# Side chain by side chain: a minibinder for a sulfur carrier protein

The target is the molybdopterin synthase sulfur carrier subunit from Chlorobiaceae.

Target sequence: MSNEHTMDITVQCFASAREILARRSFQMTVAEGTTIGMLEKEIRSMSSQLAELPFMLALNMSYPSRETVVREGDEVAIIPPVSGG

Starting minibinder: SKHLNKEVLKAAEKQAELYKQLVKAIKEGKDDETTLEYYALVKKVLIRFLVDDEKVAEKYMKEFEKDDPEYGKEFKKEYEEEKEEQEKKAQ

Modelled complex:
């Protein structure tokens, strides 16, 4: 652990992400200062199927930049592409 | 606002396509809880992006209304409501 301060976030799964991870949502423990870009990399490491999926992340129902820092209580959603893509 | 970012525009394009496919699925009777929940998320995310770029918003709203008049008009109504809400928060 490079940082003593961590926080929990809820990640919501939809479409193929929900199928691959077999859950509607899950919690992740991340370090304070974690950006959306860092979070995306961590989510991609959860499954080889997910790593290859060109999904994007929504933050609190909006499009975040990759540099946006996630905060305690934020809601993240995995939005995969249309099926067949 | 960041209305000319290439990466953001590509994301909006993917969301607009996903929105249209979800509308089609719902109209075809695939209106279970999971599909409706995803539709609401995709619509909200897309609307939040579009309030920052009126030209892009007008393009997609015309496209959506042409694709499905009922859903397209609802989208436009919700876009206008969100735009007003964002303006209130900025005051």

Every structure here is computed, and every effect comes from comparing predicted interfaces, not from measurement.

## The target's arginines and the binder's outer surface

The first candidate changes T to D at position 34, on binder helix 2, where threonine hydrogen-bonds to the target's R18. Checked in silico, it looks like a large upgrade. Aspartate forms salt bridges with both R18 and R24 of the target. Matching their positive charge may help, though it need not be the whole explanation. This becomes the running best.

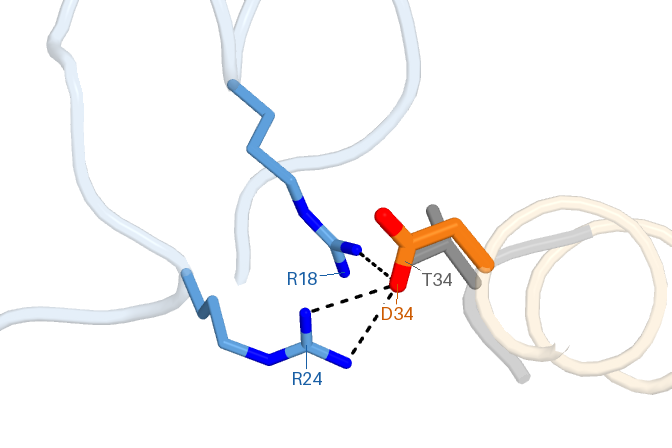
T to D at position 34, with the old side chain in gray, the new one in orange, and target residues R18 and R24 in blue. Only one of the repeated predictions is pictured each time, with dashes for its possible hydrogen bonds; the text goes by what most predictions agree on, which may be fewer bonds.

Next comes E to D at position 78, a helix 4 site with no lasting target contact. The predicted verdict is neutral. The shorter acid is also out of reach, and the running best stands.

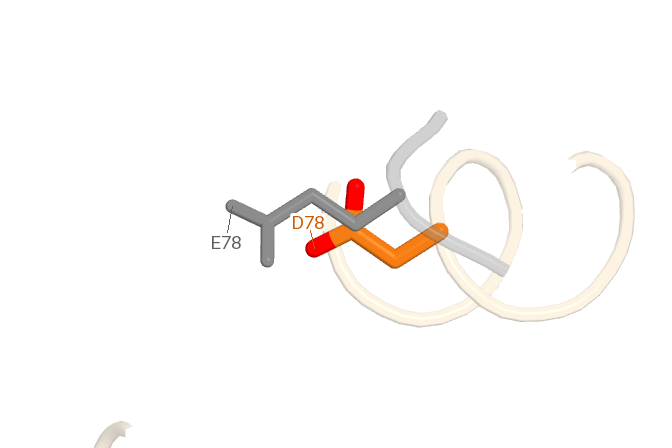
E to D at position 78, with no target residue close enough to show.

## Helix 1 along the target's Y63, M56 and V82

V to E at position 8 replaces a helix 1 valine that has no steady partner on the target. Computed binding is tighter. Glutamate only grazes the target's Y63, so contacts explain little; a charged group may simply suit an exposed edge. The substitution is kept.

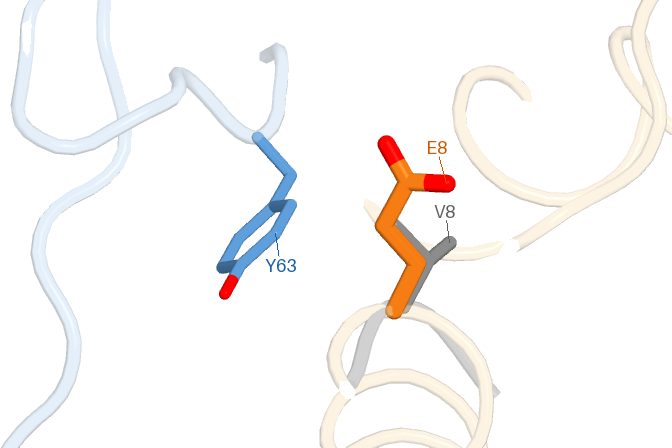
V to E at position 8, near target Y63.

Further along, Q to L at position 15 alters a residue resting against the target's M56. According to the prediction, the binder now holds its target better. Leucine reaches both M56 and I79 of the target, while binder V45 gains contact with target Y63. These greasy neighbors probably prefer a hydrocarbon to a polar amide. L15 joins the running best.

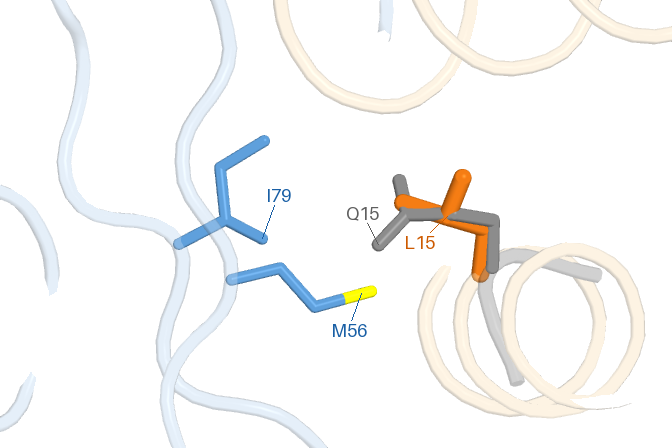
Q to L at position 15, with target M56 and I79.

Q to K at position 21 changes a helix 1 residue lying against the target's V82. Predicted affinity, relative to the running best, is about maintained. Lysine makes the same contact, and valine offers its charge no partner. Glutamine stays.

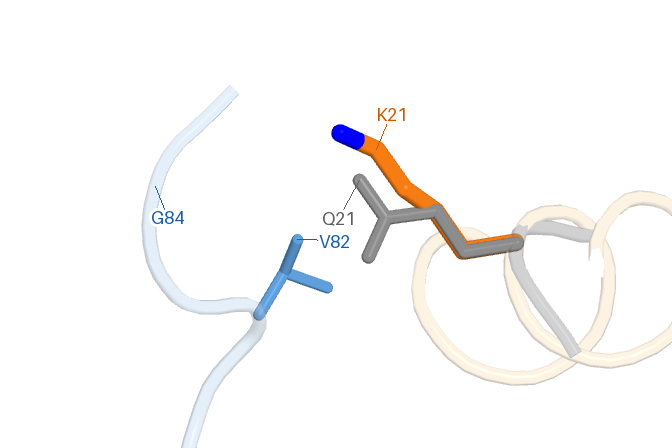
Q to K at position 21, with target V82 and G84.

## Around the target's proline loop

Y to W at position 38 replaces a helix 2 tyrosine that touches the target's F14, A15 and I79 and hydrogen-bonds to its P80 backbone. In silico, this looks like a severe downgrade. The variant cannot be placed reliably on the target, so its contacts are unknown. Tryptophan is bulkier and lacks the hydroxyl, and either difference could spoil the fit. Y38 remains.

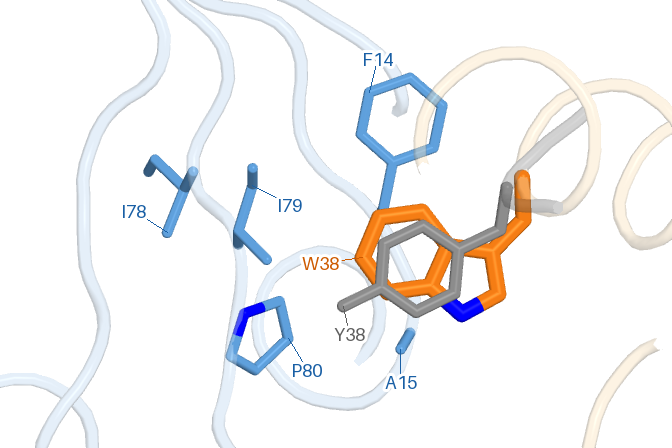
Y to W at position 38, among target F14, A15, I79 and P80.

Back on helix 1, K to L at position 14 changes a lysine that just brushes the target's M56. The modelled verdict is a loss, so lysine stays. Leucine makes equally slight contact, which leaves the decline unexplained, though it may put a greasy group in solvent.

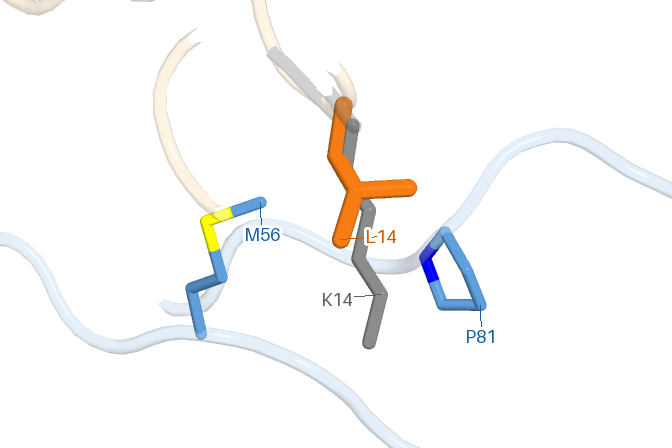
K to L at position 14, near target M56 and P81.

Q to M at position 21 revisits the glutamine beside the target's V82. Computed binding is essentially unaltered, and the substitution is dropped. Methionine touches the same valine as glutamine and lysine do, suggesting that this site cares little about the side chain's tip.

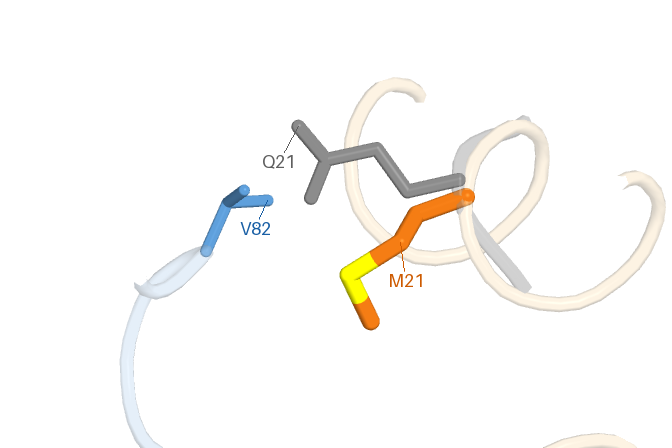
Q to M at position 21, beside target V82.

## The target's loop from N60 to Y63

F to L at position 49 removes a helix 2 ring that leans on the target's Y63. The prediction has this candidate holding the target better. Leucine preserves that contact, and binder E8, K14 and L22 now settle against target Y63, M56 and V82, respectively. The smaller side chain may let helix 1 sit closer. L49 is carried forward.

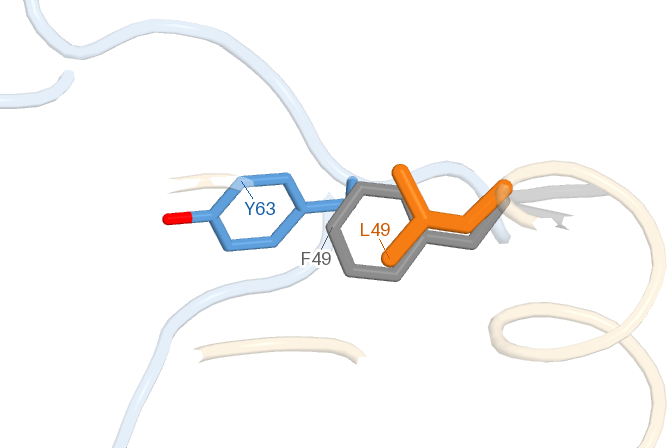
F to L at position 49, beside target Y63.

Next door, R to T at position 48 replaces an arginine that hydrogen-bonds to the backbone of target N60 and M61 and lies against the latter. Predicted affinity decreases from the running best. Threonine only skims the target's M61, S62 and Y63, and binder L22 leaves target V82. Threonine is probably too short to supply those hydrogen bonds, so arginine is retained.

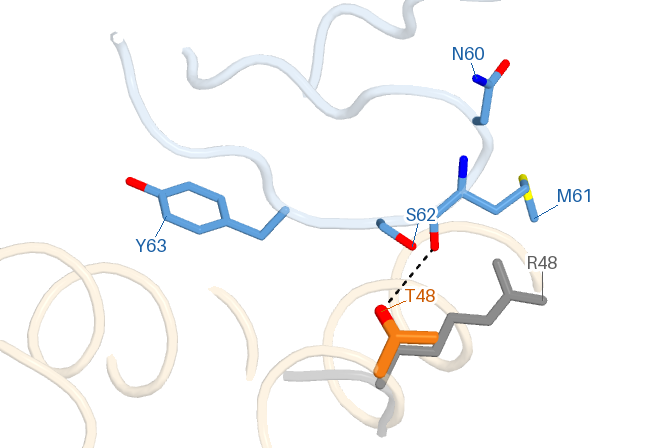
R to T at position 48, with target N60, M61, S62 and Y63.

## The arginine patch and helix 3

D to P at position 34 replaces the aspartate paired with the target's R18 and R24. Checked computationally, it looks like a wash. Proline hardly reaches target R18, and binder V45 loses target A58. The salt bridges therefore seem dispensable. Proline and aspartate both suit the beginning of a helix, which might account for their similar showing. D34 stays.

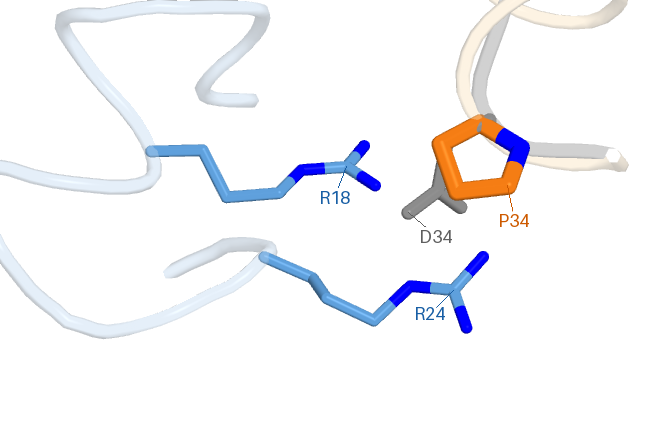
D to P at position 34, with target R18 and R24.

D to E at position 67 lengthens a helix 3 acid that makes no consistent target contact. The computed verdict is neutral. Glutamate also stays clear of the interface, although binder E17 replaces L22 against the target's V82. The running best is unchanged.

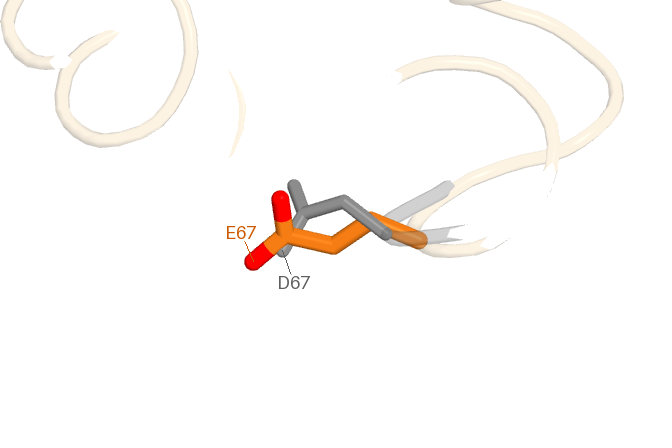
D to E at position 67, with no target residue near enough to draw.

D to W at position 34 again swaps the acid that bridges the target's arginines. Computed binding is much weaker. Tryptophan lies against target F14, R18 and R24, but binder E37 loses its contact with that phenylalanine and its salt bridge to R18. Since uncharged proline is tolerated, crowding is a likelier cause than lost charge. The candidate is set aside.

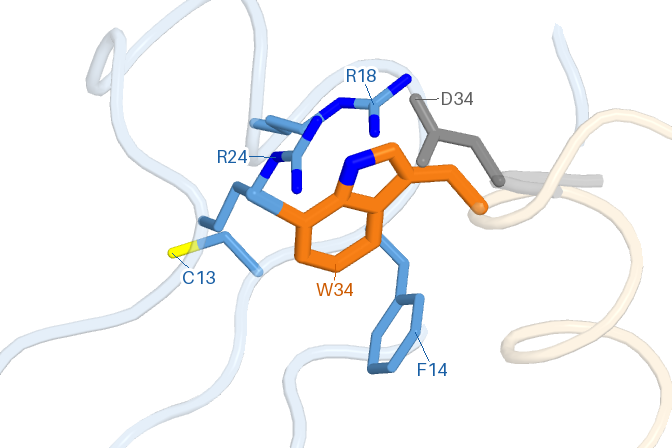
D to W at position 34, with target F14, R18 and R24.

## The target's hydrophobic face

V to E at position 45 changes a helix 2 valine nestled among the target's A58, M61 and Y63. According to the prediction, the binder becomes far worse at holding the target. No trustworthy bound arrangement emerges, but burying a charge among these residues would plausibly be costly. Valine stays.

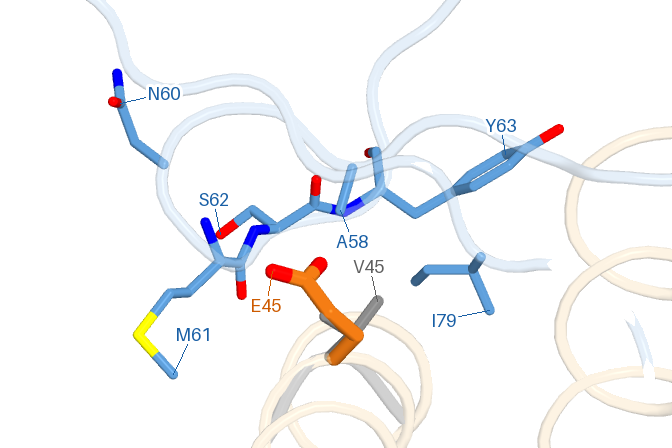
V to E at position 45, laid onto the earlier design's pose, with target A58, M61, Y63 and their neighbors.

A to Y at position 11 enlarges a helix 1 alanine that touches the target's Y63. Against the running best, expected affinity drops sharply. Tyrosine contacts target M56 and Y63 and even hydrogen-bonds to the target's L57 backbone, yet binder V45 loses its hold on Y63. The ring may prop the surfaces apart, and it is not kept.

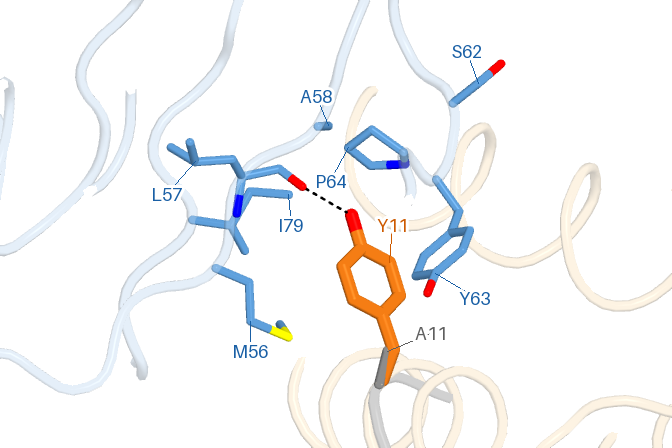
A to Y at position 11, with target M56, L57, Y63 and their neighbors.

V to L at position 45 adds a carbon to the side chain between the target's A58, M61 and Y63. The in silico check suggests a downgrade. Leucine keeps target A58 and M61 and trades Y63 for S62 and I79. Meanwhile, binder L15 loses target I79 and binder L41 loses target A77. The extra bulk seems to displace its neighbors, so V45 remains.

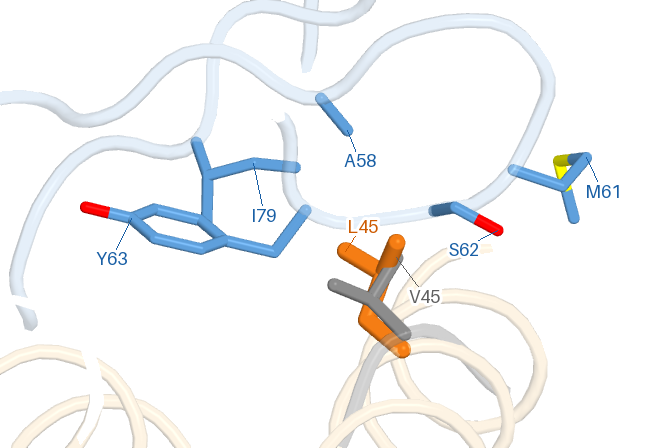
V to L at position 45, among target A58, M61, S62, Y63 and I79.

One helical turn away, L to F at position 41 replaces a leucine touching the target's F14, M61, A77 and I79. The predicted verdict is no real change. Phenylalanine keeps those partners and adds target A58, which binder V45 gives up. Binder L22 also leaves target V82, and binder R48 loses its hydrogen bond to target M61. Gains and losses may cancel, and leucine stays.

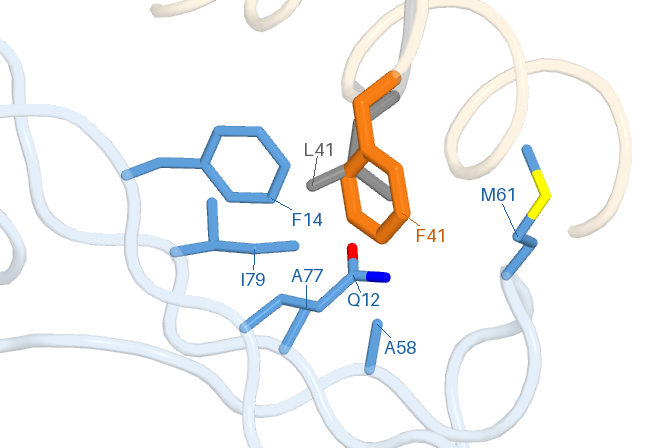
L to F at position 41, among target F14, A58, M61, A77 and I79.

L to K at position 15 changes the helix 1 leucine resting on the target's M56 and I79. Computed binding is far weaker. Lysine makes only glancing contact with target M56, Y63 and I79. Binder A11 and R48 pick up contacts, but L41, V45 and R48 each lose some packing. As with glutamine, a polar tip seems poorly suited to this patch. L15 is retained.

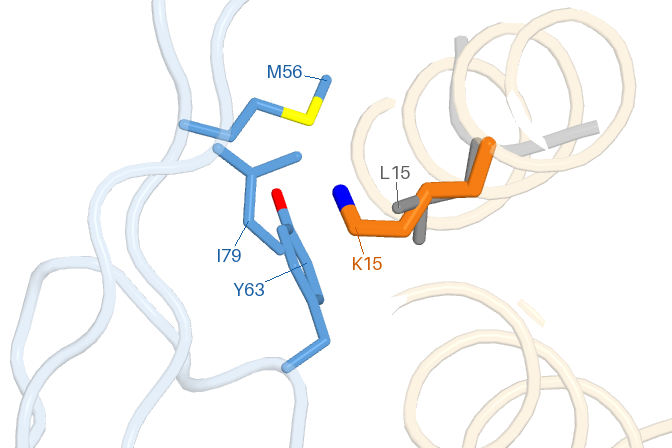
L to K at position 15, with target M56, Y63 and I79.

A to L at position 11 returns to the alanine beside the target's Y63. The prediction makes this binder much worse at holding on. Leucine touches target M56 and Y63, and binder E17 and R48 gain contacts. However, binder K14, L15 and L22 come away from target M56, I79 and V82, respectively. Together with the tyrosine result, this suggests there is little room here. Alanine stays.

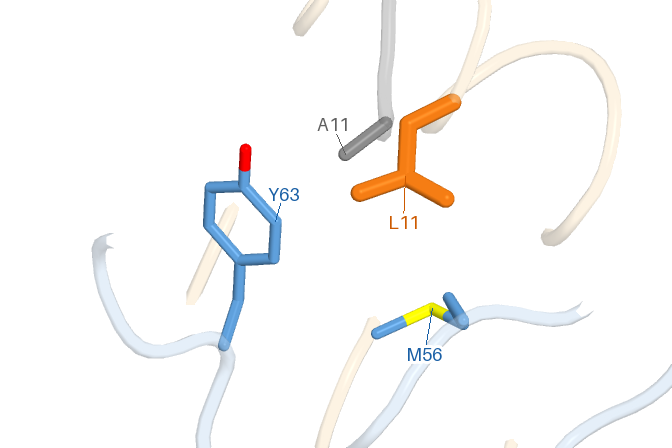
A to L at position 11, with target M56 and Y63.

## The whole interface

The best design of the series combines T to D at position 34, V to E at position 8, Q to L at position 15 and F to L at position 49. It ranks far above the starting design, and its interface is predicted with confidence.

Final sequence: SKHLNKEELKAAEKLAELYKQLVKAIKEGKDDEDTLEYYALVKKVLIRLLVDDEKVAEKYMKEFEKDDPEYGKEFKKEYEEEKEEQEKKAQ

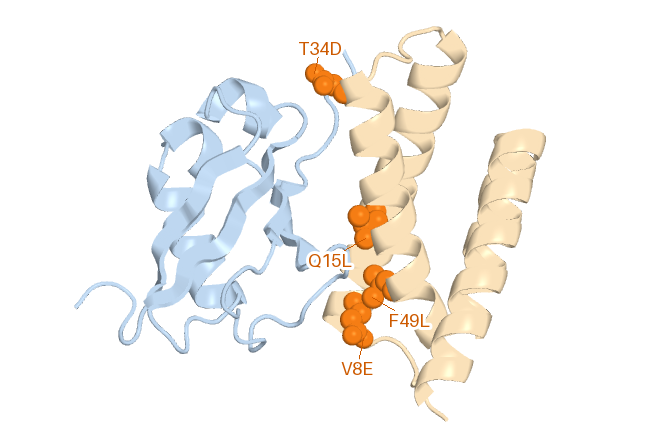
The final complex, with the target in pale blue, the binder in pale orange, and side chains that differ from the start as orange spheres.

The predictions favor a hydrophobic center with carefully sized side chains. On the binder, that means leucine at 15 against the target's M56 and I79, valine at 45 against its A58, M61 and Y63, and alanine at 11 and leucine at 49 beside its Y63. Position 41 accepts leucine or phenylalanine.

Around that center, they favor binder Y38 and R48, which hydrogen-bond to the target's backbone, with glutamate at 8 and lysine at 14 along the edge. Facing the target's arginines, binder E37 supplies salt bridges, and position 34 does about equally well with aspartate or proline. The substitutions tried at 21, 67 and 78 matter little.

The predictions argue against charge at 15 or 45, extra bulk at 11 or 45, tryptophan at 34 or 38, leucine at 14 and a short side chain such as threonine at 48. On this target, a larger residue often gains contacts of its own while costing its neighbors theirs.